# Design review: a minibinder against Death on curing protein

The target was Death on curing protein: MLDPQDVVDIHDLIVETEGGLRGDHGLGAVEGALSRVINRITYMGMNDAYEIAAMYAVAIARGHVFNDANKRTALVSALTYLATQDITLPRSPQLEDVMVDVAQGHVEHAELADIFFSLAHLGDY

The starting binder was: RPLSLPLLLRMLRLGFAIFAAEEAGRRPDPAVVAELAALESKLTPEQVQYFRDILEYIPFDFPGDPGYEEAARRRARR

Predicted complex (target, then binder):
């Protein structure tokens, strides 16, 4: 499971090129958004790594958790979680466009989980 | 062996520090380069490739982000 500090750390890496002049308000907002996700994963008994990764990505991308880079932070957080579960995805240019659709509400976590699963299994057949 | 989250985050910090130095026209800190190489040596080729793929998302905005056009121009010059 990702904790809120892990997400903040990923976001800080992403925005470093912006000079690092952001206010120090990311952790509290991240904690709030992720607590709801973690509670939902736990409450629903969710244990599928692809669904968990997708839940993180949707919450971060849609939650306005950060002032900037929410989509990149969401994707990198999801991919990082999958790596901790021994799951690797091939690089796919489509993921950038998918994350735009996620942020706009056009792709839900279940569909995103299916996309992650499909990408992870492209080389298996 | 599964990648631990602390290890992966450490590698991302090191990899981005190298990228940021090169983007600024500076030589990366040799200690940073050496540490990343040592950590990568403990991984499978598939794990190293995945780490590098994740790292490539970090410096670039997505379509629709503020600054996307500027970031895309910088990517094209690299």
């Amino acid at each position: 499971m990702l904790d809120p500090q892990d997400v903040v750390d990923i976001h800080d890496l992403i925005v470093e090129t912006e000079g690092g002049l952001r206010g120090d308000h990311g952790l509290g907002a991240v904690e709030g958004a992720l607590s709801r996700v973690i509670n939902r994963i736990t409450y629903m008994g969710m244990n599928d790594a692809y669904e968990i990764a997708a839940m993180y990505a949707v919450a971060i991308a849609r939650g306005h958790v950060f002032n900037d880079a929410n989509k990149r932070t969401a994707l990198v957080s999801a991919l990082t979680y999958l790596a901790t579960q021994d799951i690797t995805l091939p690089r796919s240019p489509q993921l950038e466009d998918v994350m735009v659709d996620v942020a706009q509400g056009h792709v839900e976590h279940a569909e995103l989980a299916d996309i992650f699963f499909s990408l992870a299994h492209l080389g298996d057949y | 062996r599964p990648l631990s989250l602390p290890l992966l985050l450490r590698m991302l910090r090191l990899g981005f520090a190298i990228f940021a130095a090169e983007e600024a026209g500076r030589r990366p800190d040799p200690a940073v380069v050496a540490e990343l190489a040592a950590l990568e040596s403990k991984l499978t080729p598939e794990q190293v490739q995945y780490f590098r793929d994740i790292l490539e998302y970090i410096p670039f905005d997505f379509p629709g982000d503020p600054g996307y056009e500027e970031a895309a121009r910088r990517r094209a010059r690299r």

Every structure and every verdict on binding here is a prediction drawn from a modeled interface, and none was measured.

## The helices near target L13 and T88

The first candidate made the swap F16D in binder helix 1, where the phenylalanine had rested against target L13 and T17. It was classified as affinity-neutral in the prediction. The aspartate only grazed target L13, so the ring's packing apparently contributed little. The starting design remained the baseline.

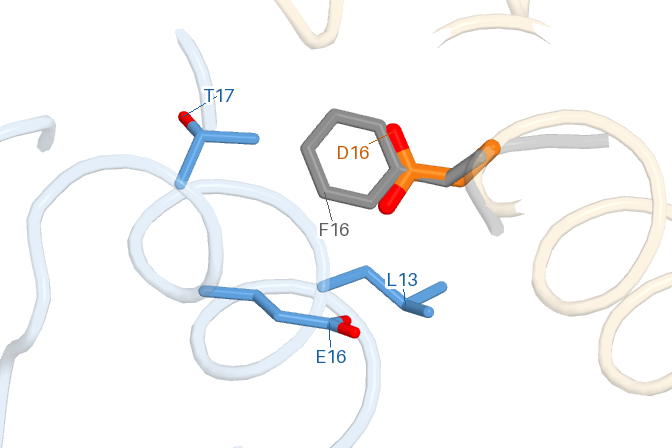
F16D beside target L13, E16 and T17, with the old side chain in gray, the new one in orange and the target's residues in blue. Only one of the repeated predictions is pictured each time, with dashes for its possible hydrogen bonds; a bond that most other predictions lack is treated as absent in the text.

L3M/Y50Q changed the binder's N-terminal loop and helix 3. L3 had brushed target A83 and T84, while Y50 had contacted target L79, A83, T88 and L89 and hydrogen-bonded to the L79 backbone. The variant's predicted affinity increased, and it became the baseline. M3 stayed as peripheral as the leucine. Q50 kept contact with target A83 and T88 and hydrogen-bonded to T88 and the I87 backbone, and binder I58 reached target L13. The amide plausibly suited this polar edge, although neither swap was tried alone.

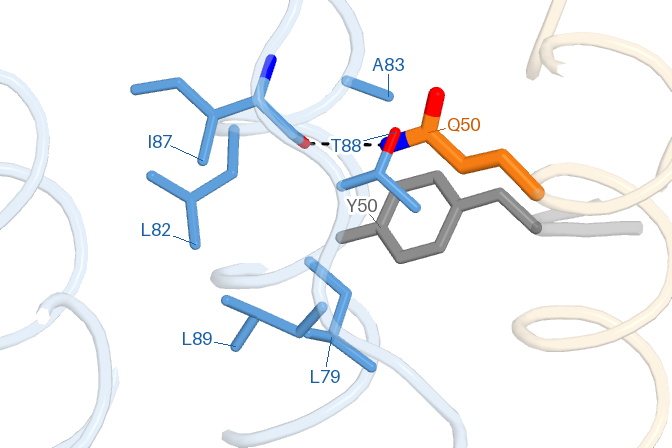
Y50Q among target L79, A83, I87, T88 and L89.

Q50L replaced that glutamine, with its hydrogen bonds to target I87 and T88, by a nonpolar residue of similar size. Under this swap, the interface was predicted to become weaker. The binder could not be placed reliably, so no new contacts could be read. A leucine side chain cannot form hydrogen bonds, which suggested that the glutamine's polar contacts mattered. Q50 stayed.

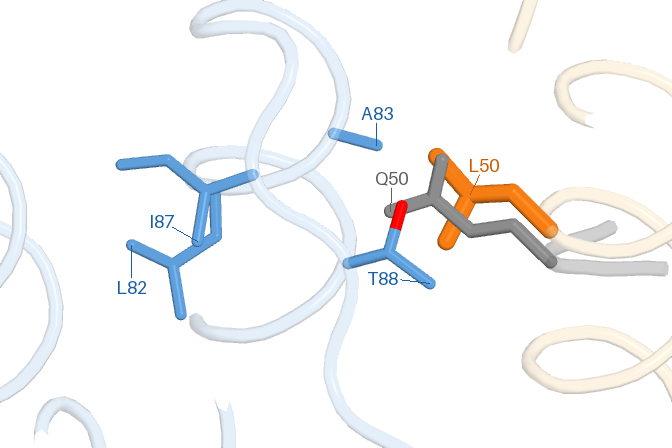
Q50L next to target L82, A83, I87 and T88.

## The hydrophobic face and its flanking loops

Y57R/I58Y altered neighbors in binder helix 3. Y57 had lain against target L75, L79, R91 and E96 and hydrogen-bonded to the S92 backbone. I58 had touched target L13 and I14, with its own backbone bonded to target R72. The pair was predicted to be strongly affinity-reducing and was dropped. No dependable bound arrangement emerged. A positive charge near the target's leucines and R91 may have been costly, as may a bulky ring in the isoleucine's space.

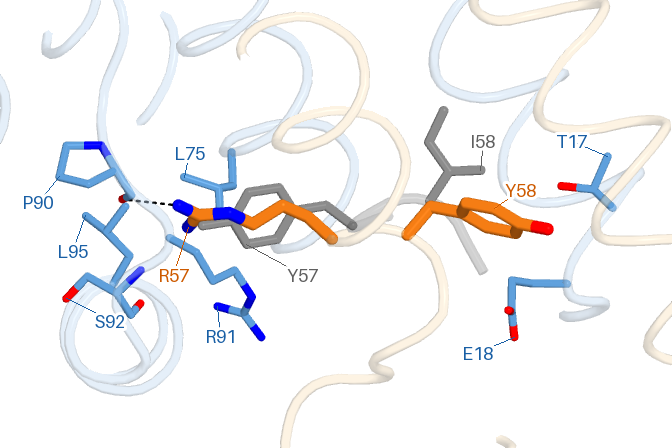
Y57R/I58Y with target T17, E18, L75, R91, S92 and L95.

L8T/I54V shortened two aliphatic binder residues: L8 in helix 1, which had met target T80, and I54 in helix 3, which had met target L79. Computed affinity decreased sharply, and the baseline stood. The modeled complex was too uncertain to show contacts. Both swaps removed nonpolar surface facing the same target helix, so lost packing was a reasonable explanation, though the share of each was unknown.

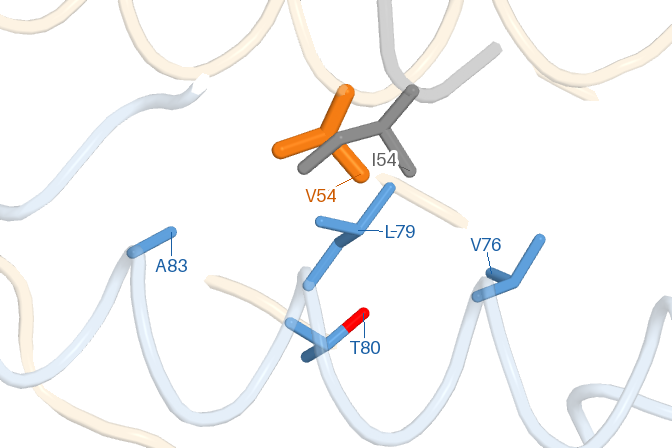
I54V facing target V76, L79, T80 and A83.

F62Q/D65W lay in the loop after binder helix 3. F62 had nestled among target K71, R72, L75, E96 and M99, and D65 had formed a salt bridge with target K71. The modeled interface became weaker, and neither swap was kept. Q62 lay against target E18 instead, and W65 found no lasting partner. Binder F60 gained contact with target R72 and E96, while binder I58 lost its backbone bond to R72. The loop seemed to rearrange without making up for the missing ring and charge pair.

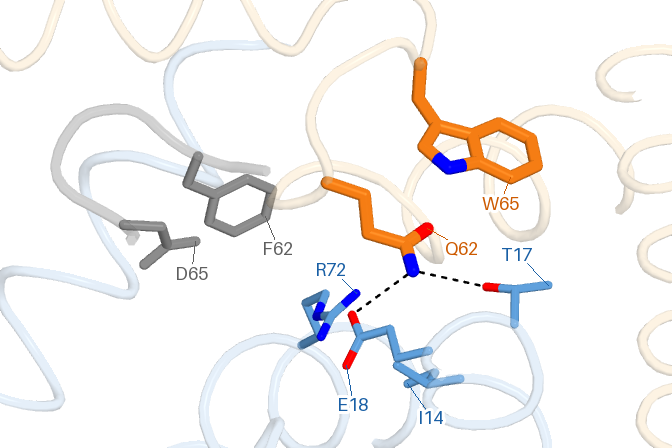
F62Q/D65W near target I14, T17, E18 and R72, with the old binder laid onto the new pose.

L8E put an acid on binder helix 1 where the leucine had touched target T80. The prediction classed it as affinity-reducing, so L8 stayed. No trustworthy placement of the binder was found. Because this swap came alone, it showed that position 8 was sensitive in its own right, probably because a carboxylate gives up favorable contact with water when pressed into an interface.

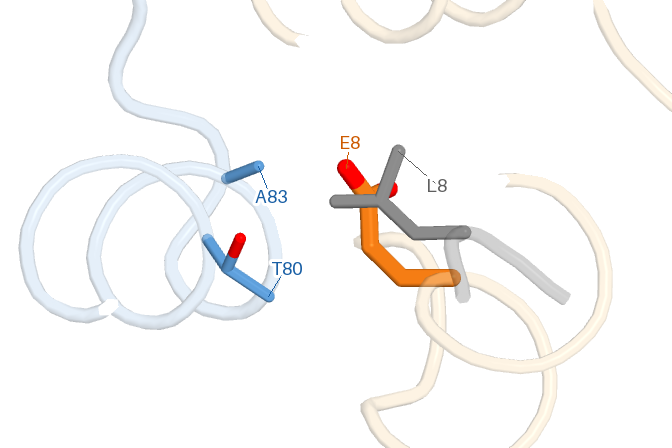
L8E opposite target T80 and A83.

F16Y/Y57L changed an aromatic residue on each of binder helices 1 and 3. F16 had contacted target L13, E16 and T17, and Y57 had spanned target L75, L79, R91, S92 and E96. The variant's expected affinity decreased, and it was set aside. Y16 added a hydrogen bond to the target T17 backbone, but L57 reached only target L75 and V76, and binder D53 lost contact with target R91. Since position 16 had tolerated aspartate, losing the tyrosine's reach at 57 was the likelier cause, though this was not isolated.

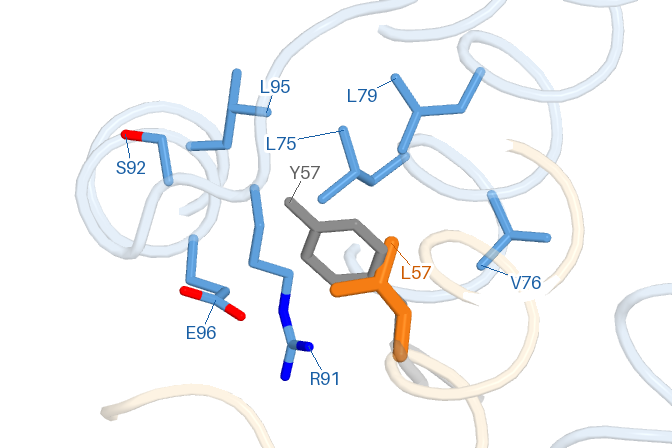
Y57L amid target L75, V76, L79, R91, S92 and E96.

L5P/L9F fell early in binder helix 1, where L5 had sat against target L2, D6 and T84, and L9 against target D6 and I10. Under these swaps, the interface was predicted to weaken, and both leucines were retained. The binder's position was left uncertain. Proline could have disturbed the start of the helix, or phenylalanine could have crowded target I10.

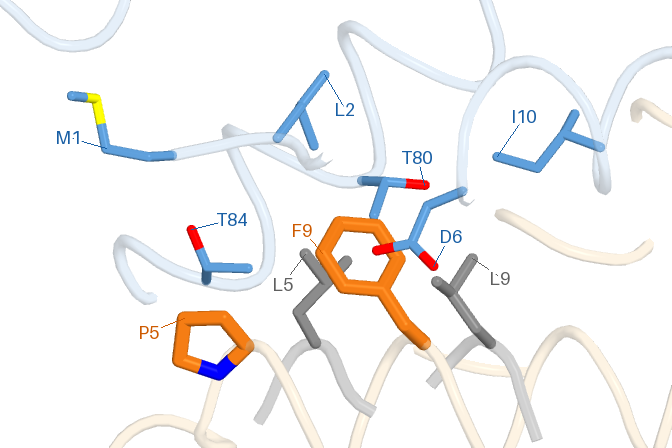
L5P/L9F beside target L2, D6, I10 and T84.

M3F introduced a ring into the binder's N-terminal loop, where methionine had only skimmed target A83 and T84. Its computed classification was affinity-neutral. F3 settled against target A83, and binder P63 picked up target V100. These extra contacts were perhaps too peripheral to matter, and the baseline kept M3.

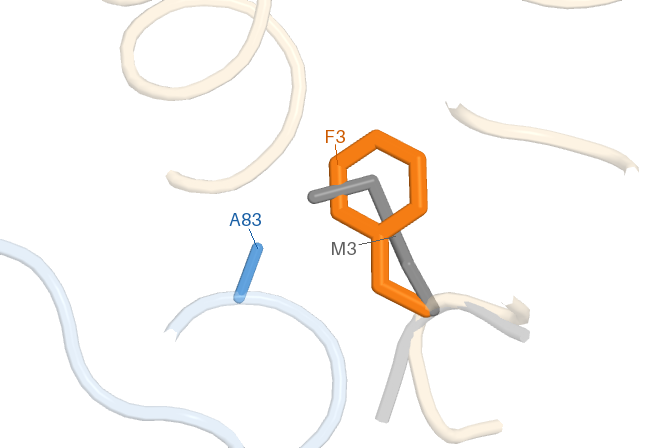
M3F next to target A83.

R13V/F62E paired a helix 1 swap with a loop swap. Binder R13 had made glancing contact with target D9 and L13, whereas F62 had occupied the site lined by target K71, R72, L75, E96 and M99. Predicted affinity decreased, and the pair was not carried forward. The complex had no well-defined geometry. Although the target's K71 and R72 might seem to invite an acid, the site probably favored a ring against their aliphatic stems, and its E96 could repel glutamate. A cost from R13V could not be excluded.

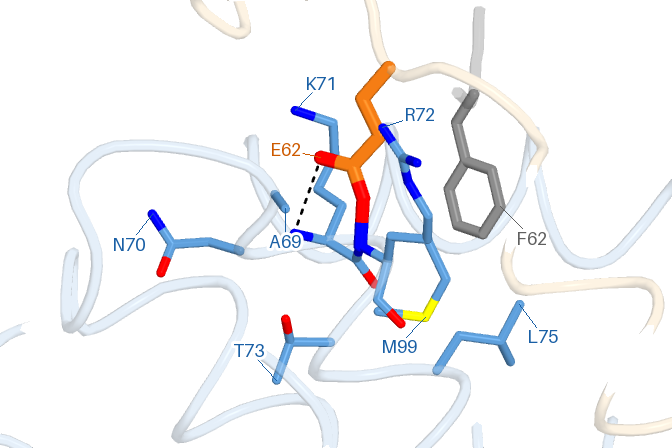
F62E among target K71, R72, L75 and M99.

R13Q/I54M changed the same lightly engaged arginine along with binder I54, which had leaned on target L79. The computed interface became weaker, leaving the baseline unchanged. Q13 contacted target L13, and M54 reached both target L79 and T80. Elsewhere, however, binder L5, F16 and I58 lost contact with target D6, E16 and L13, respectively. One reading was that the longer methionine nudged the helices out of position, though the glutamine may also have played a part.

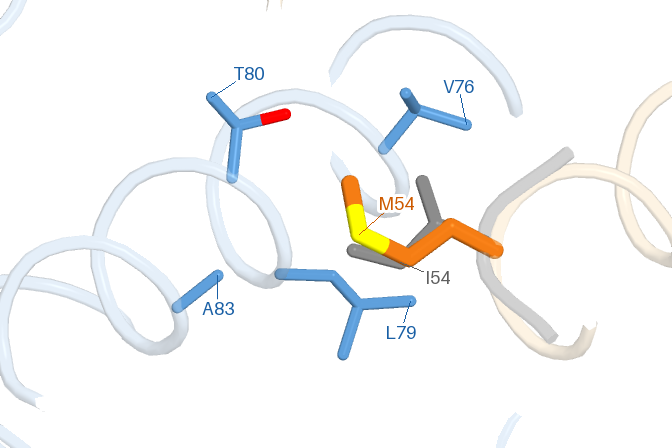
I54M against target V76, L79, T80 and A83.

I54F/F60S enlarged the binder residue facing target L79 and trimmed a loop residue whose backbone had hydrogen-bonded to target R72. The candidate was predicted to be severely affinity-reducing and was dropped. No credible bound structure was obtained. Valine, methionine and phenylalanine at 54 had each appeared in a losing candidate, consistent with a snug fit for isoleucine, but each had come with a second swap.

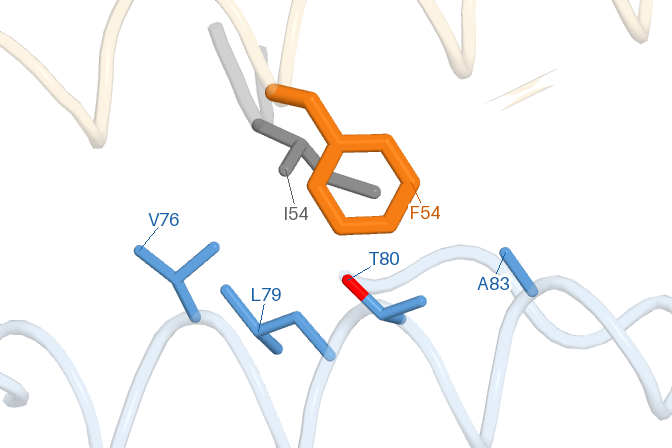
I54F beside target V76, L79, T80 and A83.

## The loop beside target R72

D61P removed a binder loop aspartate that had formed a salt bridge with target R72 while lying near the like charge of target E18. The variant's predicted affinity increased, and it became the baseline. Proline made only faint contact with target R72. Relief of the repulsion, a stiffer loop, or both may have outweighed the lost bridge, a reminder to judge a charge pair together with its neighbors.

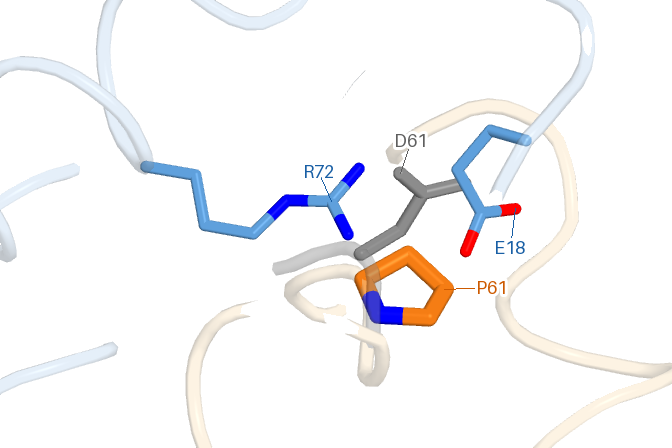
D61P near target E18 and R72.

P59N/F60W sat where binder helix 3 gave way to the loop. In the new baseline, P59 had lightly touched target T17 and R72, and F60 had done the same with target R72 and R91. Under these swaps, the interface was predicted to become stronger, and both were carried forward. N59 remained marginal, but the W60 backbone hydrogen-bonded to target R72. Binder I58 gained target V76, although binder D65 drew near the like charge of target E18. The benefit possibly came from better seating of the whole segment and could not be assigned to either swap.

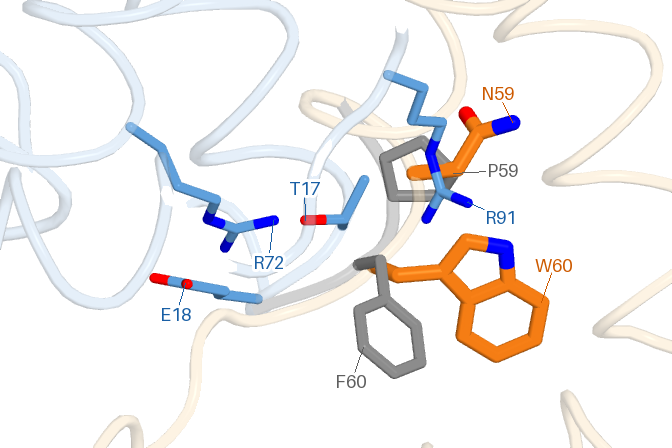
P59N/F60W with target T17, E18, R72 and R91.

## Helix 1 and the charged rim

L12F enlarged a binder helix 1 residue that had scarcely reached target L13 and T80. It was classified as affinity-enhancing in the prediction and joined the baseline. The ring rested on target T80, and binder F19 gained target T17, while binder L5 lost target T84. The larger side chain likely filled space that leucine had left open.

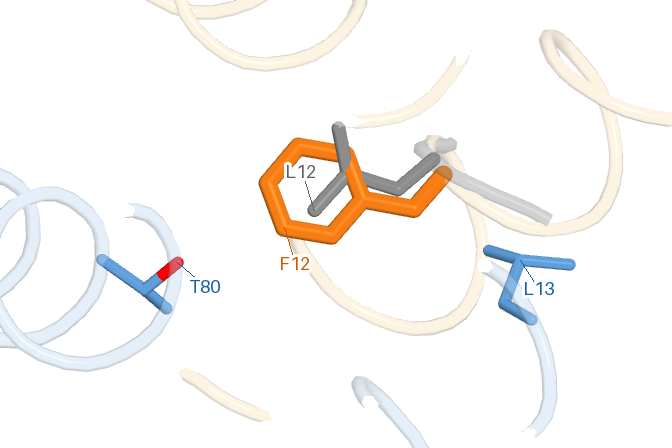
L12F near target L13 and T80.

F16V/E56D shortened binder F16, which had covered target L13, E16 and T17, and helix 3 residue E56, which had lain against target R91. Modeled affinity increased, and this candidate became the baseline. V16 still contacted target L13 and T17, and D56 formed a salt bridge with target R91. Better charge pairing by the shorter acid was a plausible reason, though the valine's contribution was not separated.

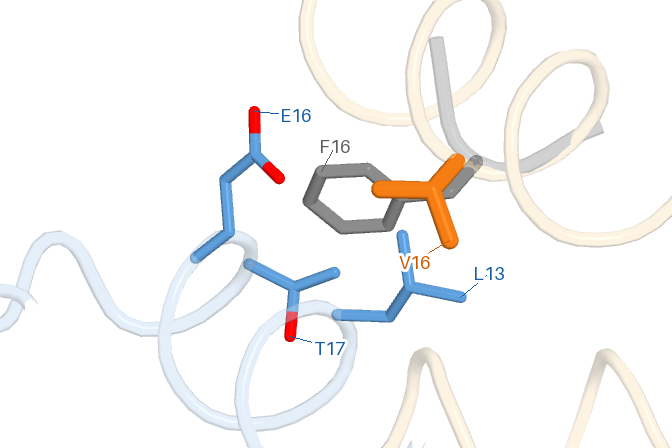
F16V beside target L13, E16 and T17.

D56M/R75V removed two binder charges near target R91: the aspartate that had bridged to it and a helix 4 arginine whose like charge had sat close by. The interface was predicted to become much weaker, and the baseline held. M56 hardly met target R91, and V75 had no consistent contact with the target. Losing the salt bridge probably outweighed any relief of repulsion, though R75V might also have affected the binder's fold.

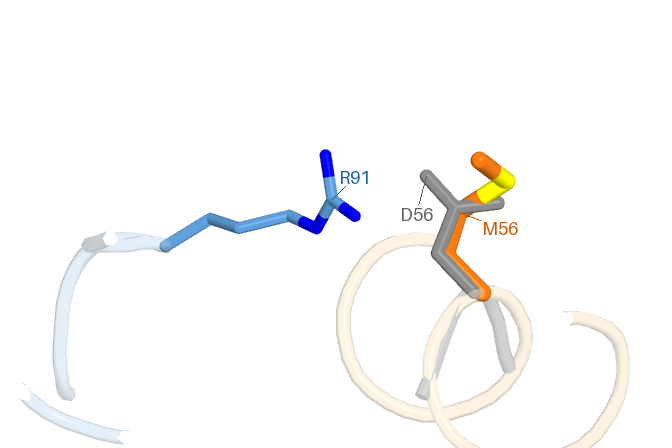
D56M next to target R91.

D65R reversed the charge of the binder loop residue that had paired with target K71. Its predicted classification was affinity-reducing, so D65 stayed. The arginine formed a salt bridge with target D68 instead. That pairing was apparently no substitute, perhaps because it brought a positive charge close to target K71 and R72.

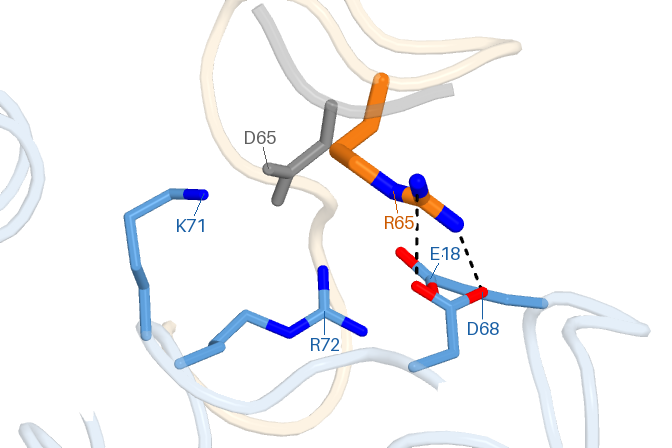
D65R among target E18, D68, K71 and R72.

## The interface as a whole

The best design carried L3M/L12F/F16V/Y50Q/E56D/P59N/F60W/D61P. It was predicted to bind far better than the start, with a confidently modeled interface.

Its sequence was: RPMSLPLLLRMFRLGVAIFAAEEAGRRPDPAVVAELAALESKLTPEQVQQFRDILDYINWPFPGDPGYEEAARRRARR

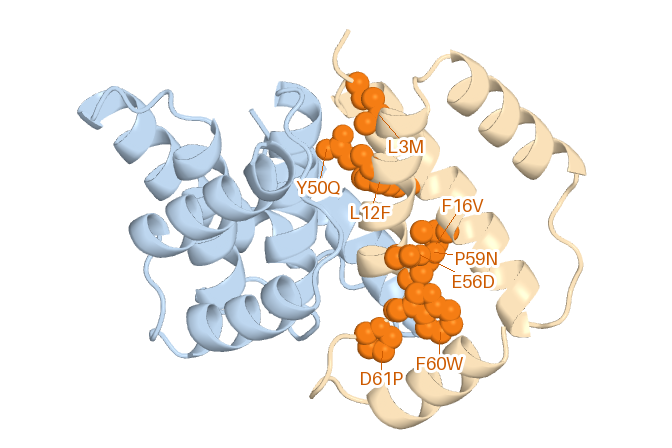
The whole final complex, with the target in pale blue, the binder in pale orange and the side chains that differ from the start as orange spheres.

The predictions favored a closely fitted hydrophobic center. On binder helix 3, that meant isoleucine at 54 against target L79, tyrosine at 57 across target L75, L79 and E96, and isoleucine at 58 against target L13, I14 and V76. The loop added phenylalanine at 62 beside target K71, R72 and L75, and helix 1 added leucines at 5 and 9. Support for these came from paired swaps. Single swaps favored phenylalanine over leucine at 12 and leucine over glutamate at 8, although L8 was no longer a main contact in the best design.

Around that center, the predictions favored specific polar partners: binder Q50 for target T88 and the I87 backbone, binder D56 for target R91, and binder D65 for target K71. Near target E18 and R72, they preferred proline to aspartate at binder position 61, along with N59 and W60 as a pair. Binder positions 3 and 16 tolerated varied side chains. The changes to avoid, by these predictions, were adding charge to the hydrophobic center, resizing binder I54, giving up the rings at 57 and 62, and removing the polar or acidic groups at 50, 56 and 65.